# Substitutions at the interface of a minibinder and WSC domain-containing protein 2

The target is WSC domain-containing protein 2 from *Holothuria leucospilota*.

Target sequence: MPAGSRPLLLLLSFPGSGNTWVRYLIERSTGIYSGSFYHDVGTGNDDSSVWRKSNPCSKTTLVVKSHGWENFDRVKSGGETCKVEGAILIIRNPYGAILAEFNRVKKGKTGTASASQFLTDEWKHFAERHSASWLKTNEKGMKIHNKLVVFYEDLVANTEYELRRMLDFLQVAHNEKRIACLMRDTVGKYKREHKELEINPYSAEINRTIDAKIRAFRESLQSNSNVELPPYESKNPS

Starting minibinder: MYDFDDDDFEKFGLDGEDNPFTQEDFWDFIFQAERMGADLRQYLRARGLSEATIERIIREFYERAMAEFLRRVAERRARQ

Computed backbone of the complex, before any changes:
């Protein structure tokens, strides 16, 4: 695709939901760079840790990373105004996503917080605020007419199938050699090995808060779409 | 790491009725800044900077982010 001819399509998710991994998969399978509304390190597909930001309105990338903080009808970048024309919306179990984000932003050095850190007001307020943000981002994504919903858990379980769904949505050809090579390396740096926590970070109060947001989103989806939300609610409700 | 809370909204003088941004808008901006800060920390660590240097740079980043939010508040107030 020539530069400047691609629609502005988001790769939209609440943080901690696999956005960078999906950017990696798309870039490797297509050879086309993804963008971001933010300064970040990108995907590492070009074998460098480059601190970069793209111009979403240039329309030179296949997808642009977003967490939903932008005005989708009026994006201003590079002296231009443009609008979001579609999205891939990644939805992840908020219990996994909020924990991943807490570890990333609050504990940066270890990847896993100690048990005492989960007994603090800091963690409680983090979980409350981020559960609201999870709901807000996903509801905003569902309002986009031209969209593909991808559940993170499905992407983990059926990576090639979900990748091909995304490529079809993006209207790009399936490069069988690139996809085959990529599938041999799917356990790479973005599909992290699970580390067990020493304790359950979720009190009954936090479970109630997160489950309320899950139920609110489930009701919204039932009223406004054909999308069925996985059973994300806590298995030990209070 | 800088630990934002609800008291920061008042500490930065954002609780006046003439402030066009809500507390929710403040937290949306803070979430964005925290995410960018985490990505920046990862980038600097990959380049081999010492943790002391990284923490100084990250503190400066959050200070600039807060200054930017306050600039947006002032700009919006000027249009009222």
């Amino acid at each position: 695709m020539p530069a400047g001819s691609r629609p502005l399509l988001l790769l939209l998710s609440f943080p901690g939901s696999g956005n960078t991994w999906v950017r990696y998969l798309i870039e490797r399978s297509t050879g086309i760079y993804s963008g971001s509304f933010y300064h970040d390190v990108g995907t590492g597909n070009d074998d460098s840790s480059v601190w970069r930001k793209s111009n979403p309105c240039s329309k030179t990338t296949l997808v642009v990373k977003s967490h939903g903080w932008e005005n989708f009808d009026r994006v201003k970048s590079g002296g231009e105004t443009c609008k979001v024309e579609g999205a891939i919306l990644i939805i992840r179990n908020p219990y996994g996503a909020i924990l991943a984000e807490f570890n990333r932003v609050k504990k940066g050095k270890t990847g896993t917080a100690s048990a005492s850190q989960f007994l603090t007001d800091e963690w409680k307020h983090f979980a409350e605020r981020h559960s609201a943000s999870w709901l807000k981002t996903n509801e905003k994504g569902m309002k986009i007419h031209n969209k593909l919903v991808v559940f993170y858990e499905d992407l983990v379980a059926n990576t090639e199938y979900e990748l091909r769904r995304m490529l079809d949505f993006l209207q790009v050809a399936h490069n069988e050699k690139r996809i085959a090579c990529l599938m041999r390396d799917t356990v790479g740096k973005y599909k992290r090995e699970h580390k067990e926590l020493e304790i359950n970070p979720y009190s009954a109060e936090i479970n109630r808060t997160i489950d309320a947001k899950i139920r609110a989103f489930r009701e919204s989806l039932q009223s406004n779409s054909n999308v069925e939300l996985p059973p994300y609610e806590s298995k030990n409700p209070s | 790491m800088y630990d934002f809370d609800d008291d920061d909204f008042e500490k930065f003088g954002l609780d006046g009725e003439d402030n066009p941004f809500t507390q929710e808008d403040f937290w949306d901006f803070i979430f964005q800044a925290e995410r960018m800060g985490a990505d920046l920390r990862q980038y600097l660590r990959a380049r081999g900077l010492s943790e002391a240097t990284i923490e100084r740079i990250i503190r400066e980043f959050y200070e600039r982010a807060m200054a930017e939010f306050l600039r947006r508040v002032a700009e919006r107030r000027a249009r009222q």

All structures and changes in binding described here are predicted, and none has been measured.

## Binder position 35 and its surroundings

The first variant, T22S+R35Y, is strongly favored by the calculation and becomes the current lead. The starting design cannot be placed reliably on the target, but now Tyr35, in the binder's second helix, lies among target Pro15, Tyr38, Lys65, His67, Trp69 and Arg104. It hydrogen-bonds to Lys65 and His67 and makes a backbone hydrogen bond with Arg104. A neutral ring with a polar tip plausibly suits this aromatic, basic pocket better than a positive arginine. Binder Ser22 makes no lasting contact, although its contribution is not isolated.

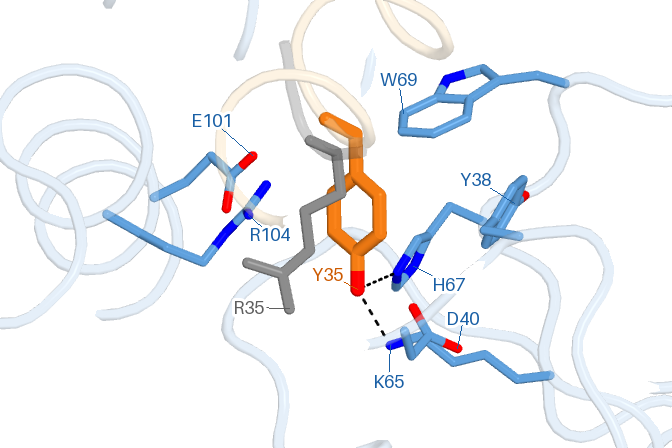
R35Y, with the old side chain gray, the new one orange, and target residues including Lys65, His67 and Trp69 blue. Each close-up shows one of several predicted models, with close polar atoms joined by dashes; the discussion ignores those that don't recur across predictions.

With S22T+E24Y+Y35R+D39S, computed binding falls steeply, and no dependable complex is found. Besides undoing both earlier substitutions, the variant removes the salt bridges from binder Glu24 to target Lys136 and from binder Asp39 to target Arg104. Any of these losses may contribute.

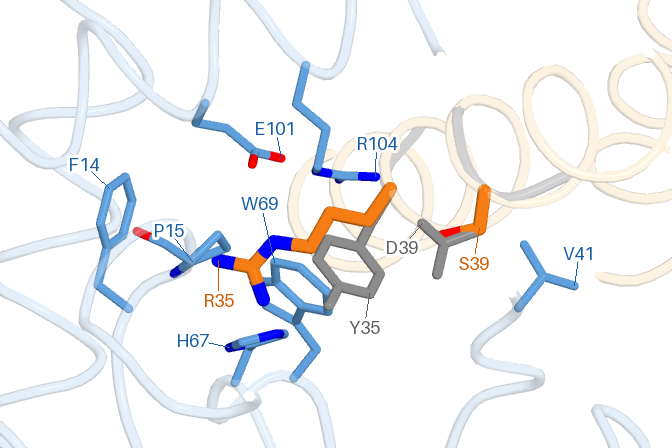
Y35R+D39S laid onto the earlier design's pose, near target His67, Trp69 and Arg104.

G16E+E24Y+Y35R+D39N is also strongly disfavored, and its placement is again uncertain. Binder Gly16 has no stable contact to lose, which points toward the pocket tyrosine and the acidic residues. Binder Ser22 is retained this time and is not enough to offset the changes.

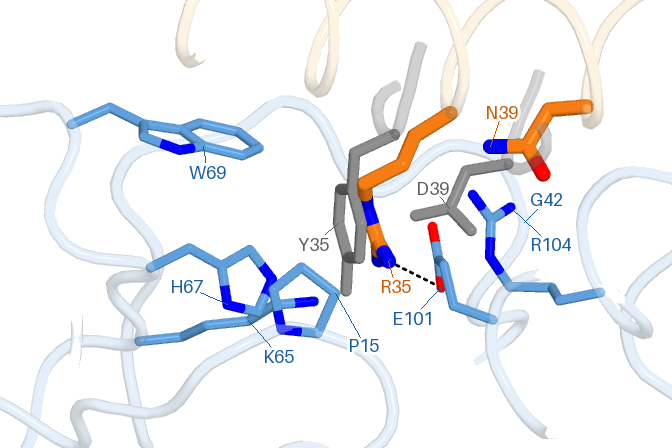
Y35R+D39N beside target Lys65, His67 and Arg104.

## The second helix opposite target Arg104 and Val105

Computed binding goes down with E34Q+A38Q. In the current lead, binder Glu34 rests against target Val105 and hydrogen-bonds to target His130, whereas Gln34 keeps neither contact. Binder Ala38 fits against target Arg104 and Val105, but the longer Gln38 retains only Val105. A new hydrogen bond from binder Asp39 to the backbone of target Gly42 apparently does not compensate.

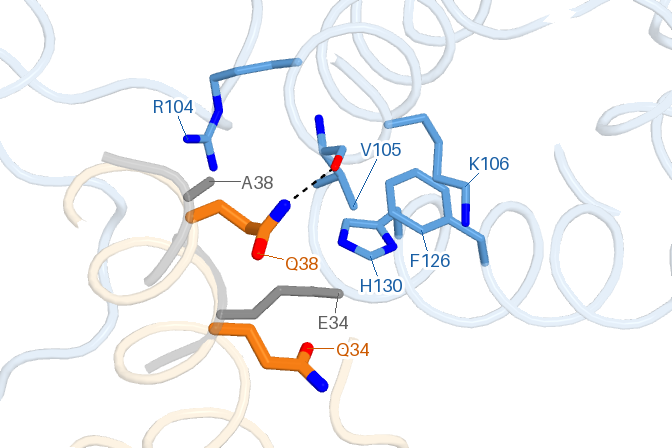
E34Q+A38Q with target Arg104, Val105 and His130.

The calculation strongly disfavors D5N+D6E+A38L+Y43F. Binder positions 5 and 6 have no persistent partner before or after. Binder Leu38 gives up target Arg104, and Phe43 only grazes target His39, where the tyrosine lay against Val41 and Trp51. The binder moves, separating its Asp28 from target Trp69 and its Gln32 from target Tyr38. Extra bulk at position 38 or the missing hydroxyl at 43 could drive this rearrangement.

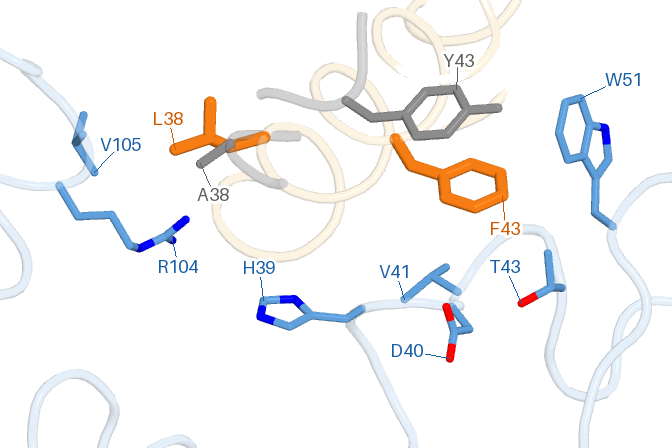
A38L+Y43F near target His39, Val41, Trp51 and Val105.

Y35L+A38W sharply lowers computed binding and leaves the binder without a well-defined position. Leucine lacks both the ring and the hydroxyl that binder Tyr35 presents to the pocket. Tryptophan, meanwhile, may be too large for the space that alanine occupies against target Arg104 and Val105.

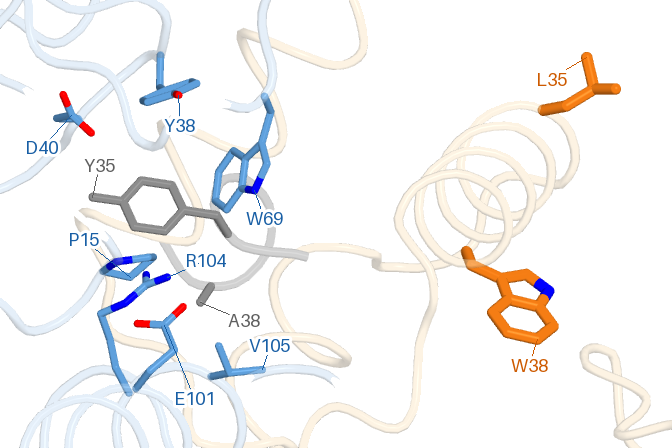
Y35L+A38W laid onto the earlier design's pose, with target Trp69, Arg104 and Val105.

A38K+R45Y is heavily disfavored as well. No reliable complex emerges even with binder Tyr35 intact, so the tyrosine alone is insufficient. Lysine at position 38 would bring length and positive charge next to target Arg104, a plausible conflict. Binder Arg45 only brushes target Lys107, Gly108 and Lys109, but its replacement may also matter.

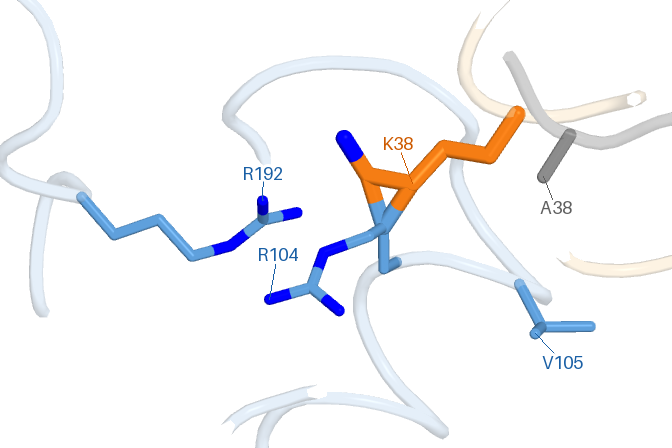
A38K beside target Arg104, Val105 and Arg192.

For Y35R+D39S, computed binding drops far below that of the current lead, and the binding mode is unresolved. The pair removes the tyrosine's pocket contacts and the salt bridge to target Arg104. Both substitutions also make the binder more positive opposite target Lys65 and Arg104, which probably compounds the loss.

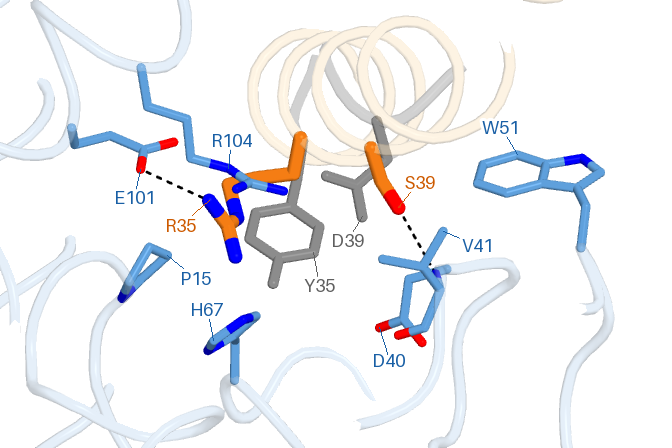
Y35R+D39S with target Asp40, His67 and Arg104.

## From target Lys136 and Arg129 to the His67 pocket

E24L+D28S leaves computed binding about level and is not carried forward. Binder Glu24 and Asp28 each form a salt bridge with target Lys136. After substitution, Leu24 has no regular partner, while Ser28 still touches target Trp69. The binder resettles, pairing its Glu34 with target Arg129 and its Asp39 with the backbone of target Gly42. The Lys136 bridges therefore seem replaceable.

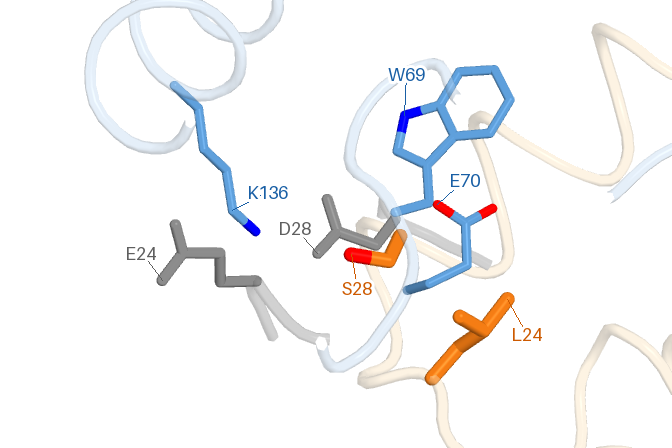
E24L+D28S near target Trp69, Glu70 and Lys136.

A large fall in computed binding follows E34A+Y35F, and the complex can no longer be modelled with confidence. Phenylalanine preserves the ring but lacks the hydroxyl for hydrogen bonding to target Lys65 and His67. Alanine removes the carboxylate that reaches target His130. Ring packing alone may be inadequate here, though the two effects cannot be separated.

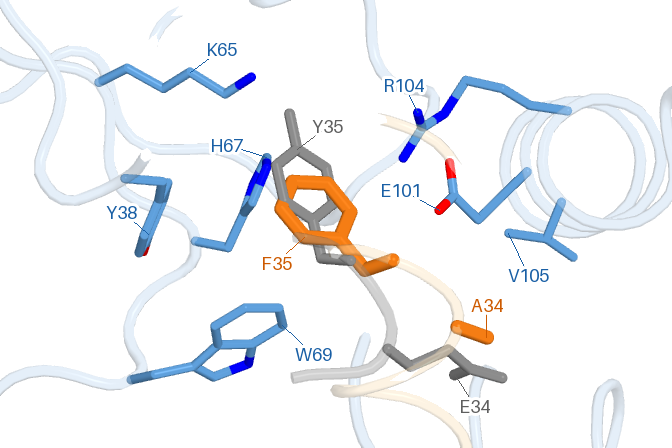
E34A+Y35F with target Lys65, His67 and Val105.

W27D+R47Q raises computed binding and becomes the current lead. Binder Asp27 lies against target Arg129, as the tryptophan did, and its negative charge may suit that neighbor better, although no salt bridge appears. Binder position 47 has no stable contact in either form.

The gain could also come from a shift of the whole binder, which pairs its Glu10 with target Lys76 and its Asp15 with target Lys140. In this arrangement binder Tyr35 keeps its hydrogen bond to target His67 but not to Lys65, and binder Asp39 sits near target His39 and Asp40.

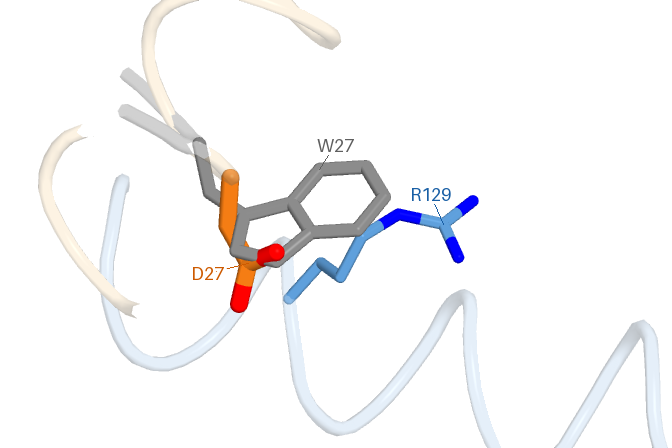
W27D beside target Arg129, with the old binder laid onto the new pose.

F31M+Y43E is disfavored relative to this new lead. Binder Phe31 spans target Phe14, Pro15, Trp69, Glu101, His130 and Ser133, of which methionine reaches only His130 and Ser133. Binder Glu43 abandons the tyrosine's contacts with target His39 and Val41, and the bridges to target Lys76 and Lys140 disappear as the binder moves. The loss of either ring could be responsible.

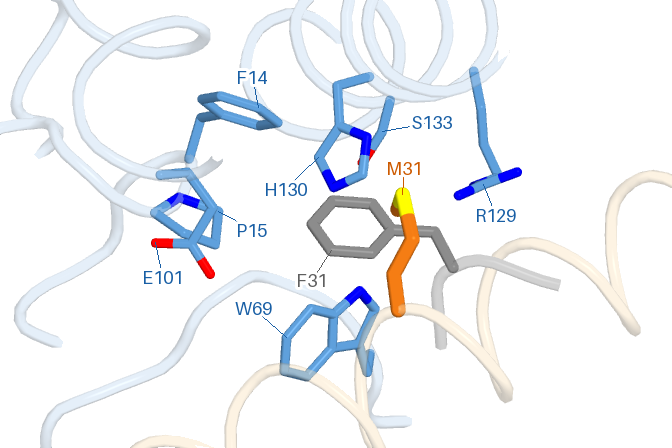
F31M among target Phe14, Pro15, Trp69, His130 and Ser133.

Computed binding goes down markedly with D15Y+Y35F. Binder Phe35 retains the tyrosine's packing partners and makes a backbone hydrogen bond with target Arg104, but the bond to His67 is gone. Binder Tyr15 exchanges the bridge to target Lys140 for contact with Trp69, and the binder's N-terminal segment moves onto target Trp51 and Lys53. The result again suggests a role for the hydroxyl at position 35, without isolating it.

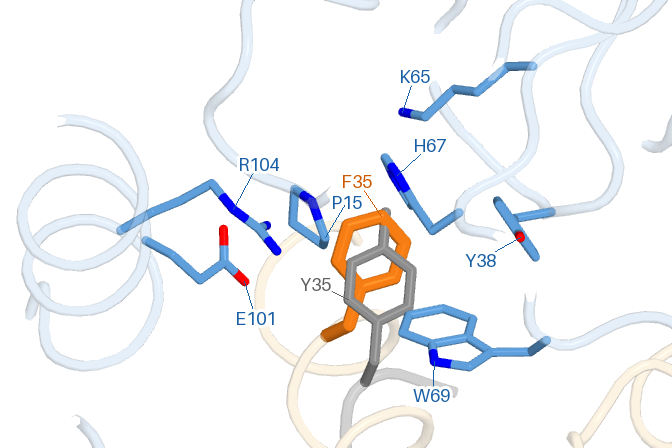
Y35F with target Pro15, Tyr38, His67, Trp69 and Arg104.

D28Y+M36W is strongly disfavored by the calculation. Binder Asp28 hydrogen-bonds to target Trp69 and Ser133 and pairs with Lys136, while tyrosine merely leans on Trp69 and Lys136. Binder Trp36 adds target Trp69 to the methionine's contact with Tyr38. Two larger rings beside the same tryptophan may displace the binder, which also loses its bridges to target Lys76 and Lys140.

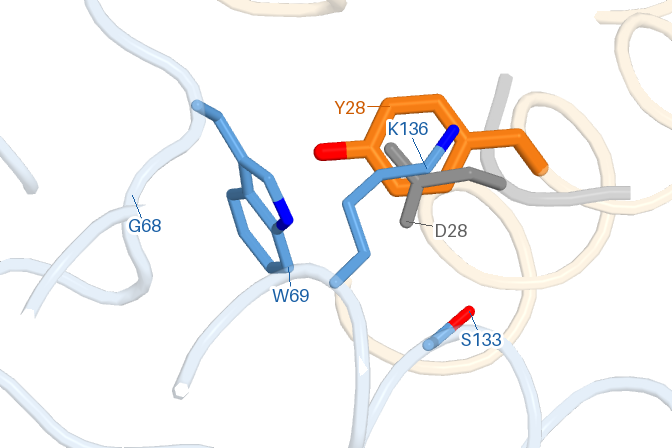
D28Y beside target Trp69, Ser133 and Lys136.

With D3E+E10D+D27L+Y35Q, computed binding plunges and no trustworthy placement remains. Glutamine can form hydrogen bonds but cannot supply the tyrosine's flat aromatic surface. In addition, binder Asp10 shortens the reach toward target Lys76, and Leu27 removes the charge beside target Arg129. Binder Asp3 has no regular partner, making its replacement a less likely cause.

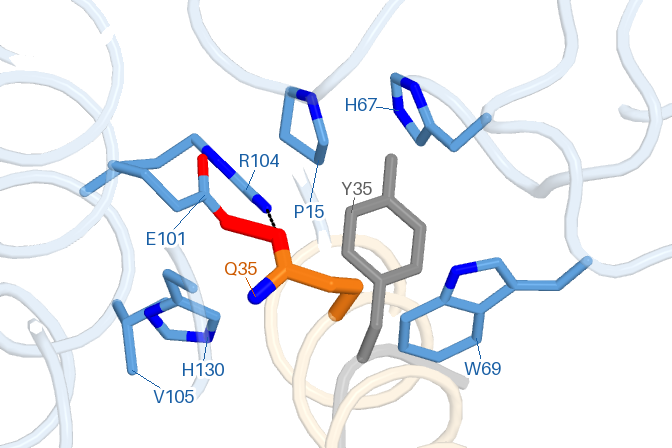
Y35Q near target Pro15, His67, Trp69 and Arg104.

## The surfaces around target Asp40, Trp51 and Trp69

Q32F+E34L+D39N+Q42E is favored by the calculation and becomes the current lead. Binder Phe32 extends the glutamine's contact with target Trp69 to Tyr38. Binder Leu34 finds a hydrophobic patch at target Val105 and Phe126, where the preceding lead's glutamate has no lasting contact.

Binder Asn39 removes a negative charge close to target Asp40, keeps a hydrogen bond to the backbone of target His39, touches Trp51 and hydrogen-bonds to Arg104. Binder Glu42 forms a salt bridge with that arginine, whereas the glutamine only skimmed target Val41. In effect, the acid moves one helical turn, from a like charge to an opposite one. The binder also shifts, bringing its Tyr2 to target Trp51 and its Asp5 to target Lys53 while releasing Lys76 and Lys140. Each substitution is plausibly helpful, but the credit belongs to the set.

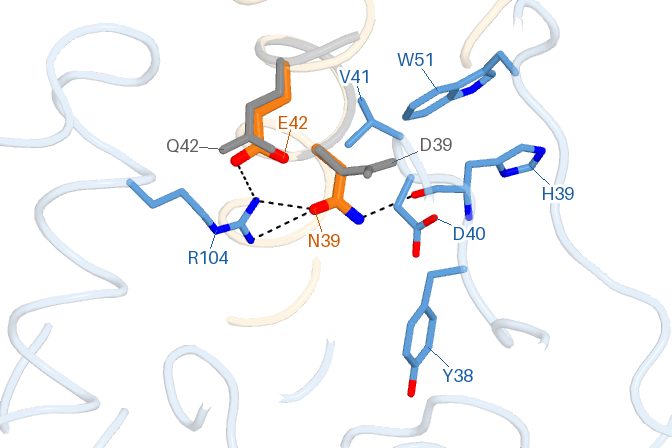
D39N+Q42E near target His39, Asp40, Trp51 and Arg104, with the old binder laid onto the new pose.

E24M+A38S+N39Q+R45Y sends computed binding sharply down. Binder Met24 trades the bridge to target Lys136 for contact with Trp69, and binder Gln39 hydrogen-bonds to target Asp40 instead of Arg104. Binder Ser38 bonds to that arginine, and Tyr45 settles against target Gly108. These local exchanges do not clearly explain so large a decline. The accompanying movement may matter more, since it detaches binder Tyr2 from target Trp51, and binder Asp5 and Asp8 from target Lys53.

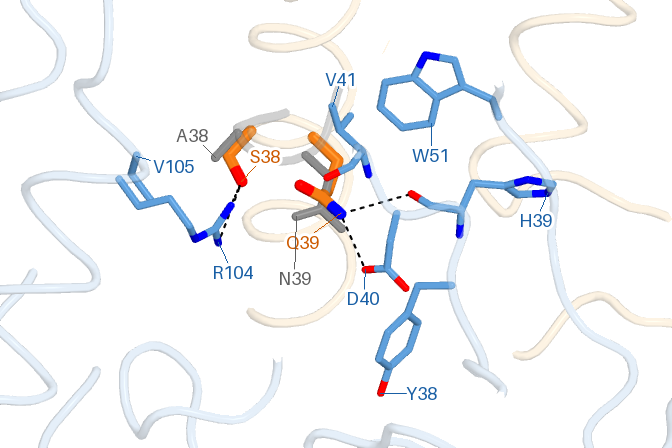
A38S+N39Q with target His39, Asp40, Arg104 and Val105.

Computed binding is essentially unchanged by F31A+E68K, so the current lead is retained. Binder Phe31 contacts target Phe14, Pro15, Trp69, His130 and Ser133, whereas alanine makes only glancing contacts. Position 68, in the binder's third helix, has no persistent partner either way. The contacts do not explain this tolerance, which hints that Y43E may have been the costlier part of F31M+Y43E, albeit in a different lead.

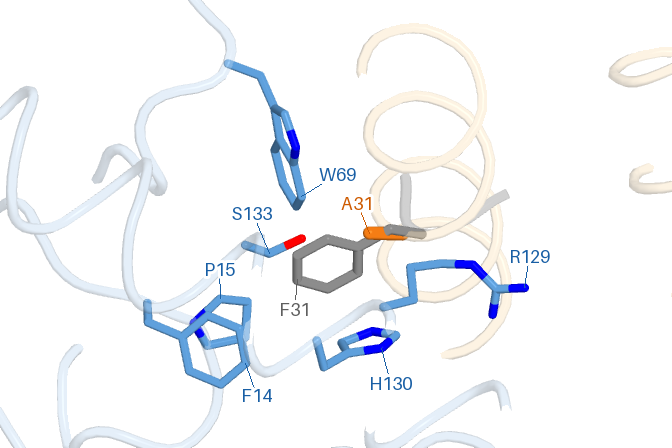
F31A among target Phe14, Pro15, Trp69, His130 and Ser133.

## What the target asks of a binder

The best design overall carries T22S+W27D+Q32F+E34L+R35Y+D39N+Q42E+R47Q. Its interface is confidently modelled, and its computed binding is far above that of the starting design.

Final sequence: MYDFDDDDFEKFGLDGEDNPFSQEDFDDFIFFALYMGANLREYLRAQGLSEATIERIIREFYERAMAEFLRRVAERRARQ

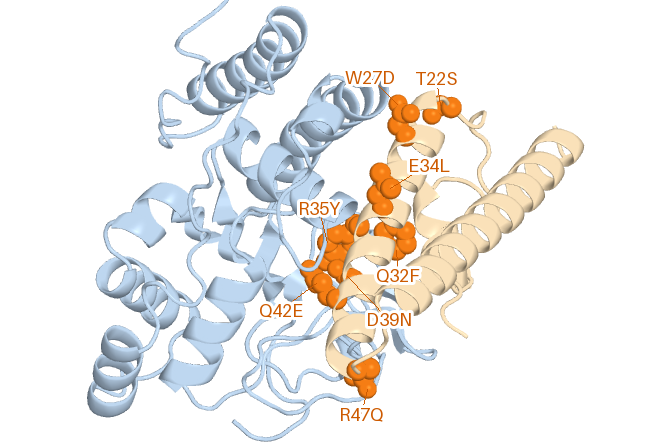
The whole final complex, with the target pale blue, the binder pale orange and side chains that differ from the start as orange spheres.

The predictions favor an interface carried by the binder's second helix, with tyrosine at position 35. Its ring lies among target Pro15, Tyr38, Trp69 and Arg104, and its hydroxyl can reach His67 and Lys65. Every variant that replaces it with arginine, leucine, phenylalanine or glutamine is strongly disfavored, although each includes other substitutions. With the same caveat, binder position 38 is best left as alanine against target Arg104 and Val105.

Around this center, the favored combination has an aromatic residue at binder position 32 for target Tyr38 and Trp69, and an aliphatic one at 34 for target Val105 and Phe126. It places a short neutral amide at 39 beside target Asp40, an acid at 42 for target Arg104, and aspartate at 27 beside target Arg129. At the margin, binder Tyr2 and Tyr43 meet target Trp51, while binder Asp5 and Asp8 pair with target Lys53.

The calculations argue against positive charge at binder positions 35 and 38, added bulk at 38, large rings at 28 and 36 together, and probably the replacement of Tyr43. By contrast, the ring of binder Phe31 and the bridges to target Lys136 can each be lost with little predicted change in the variants tested, so a prominent contact in a model is not necessarily a required one.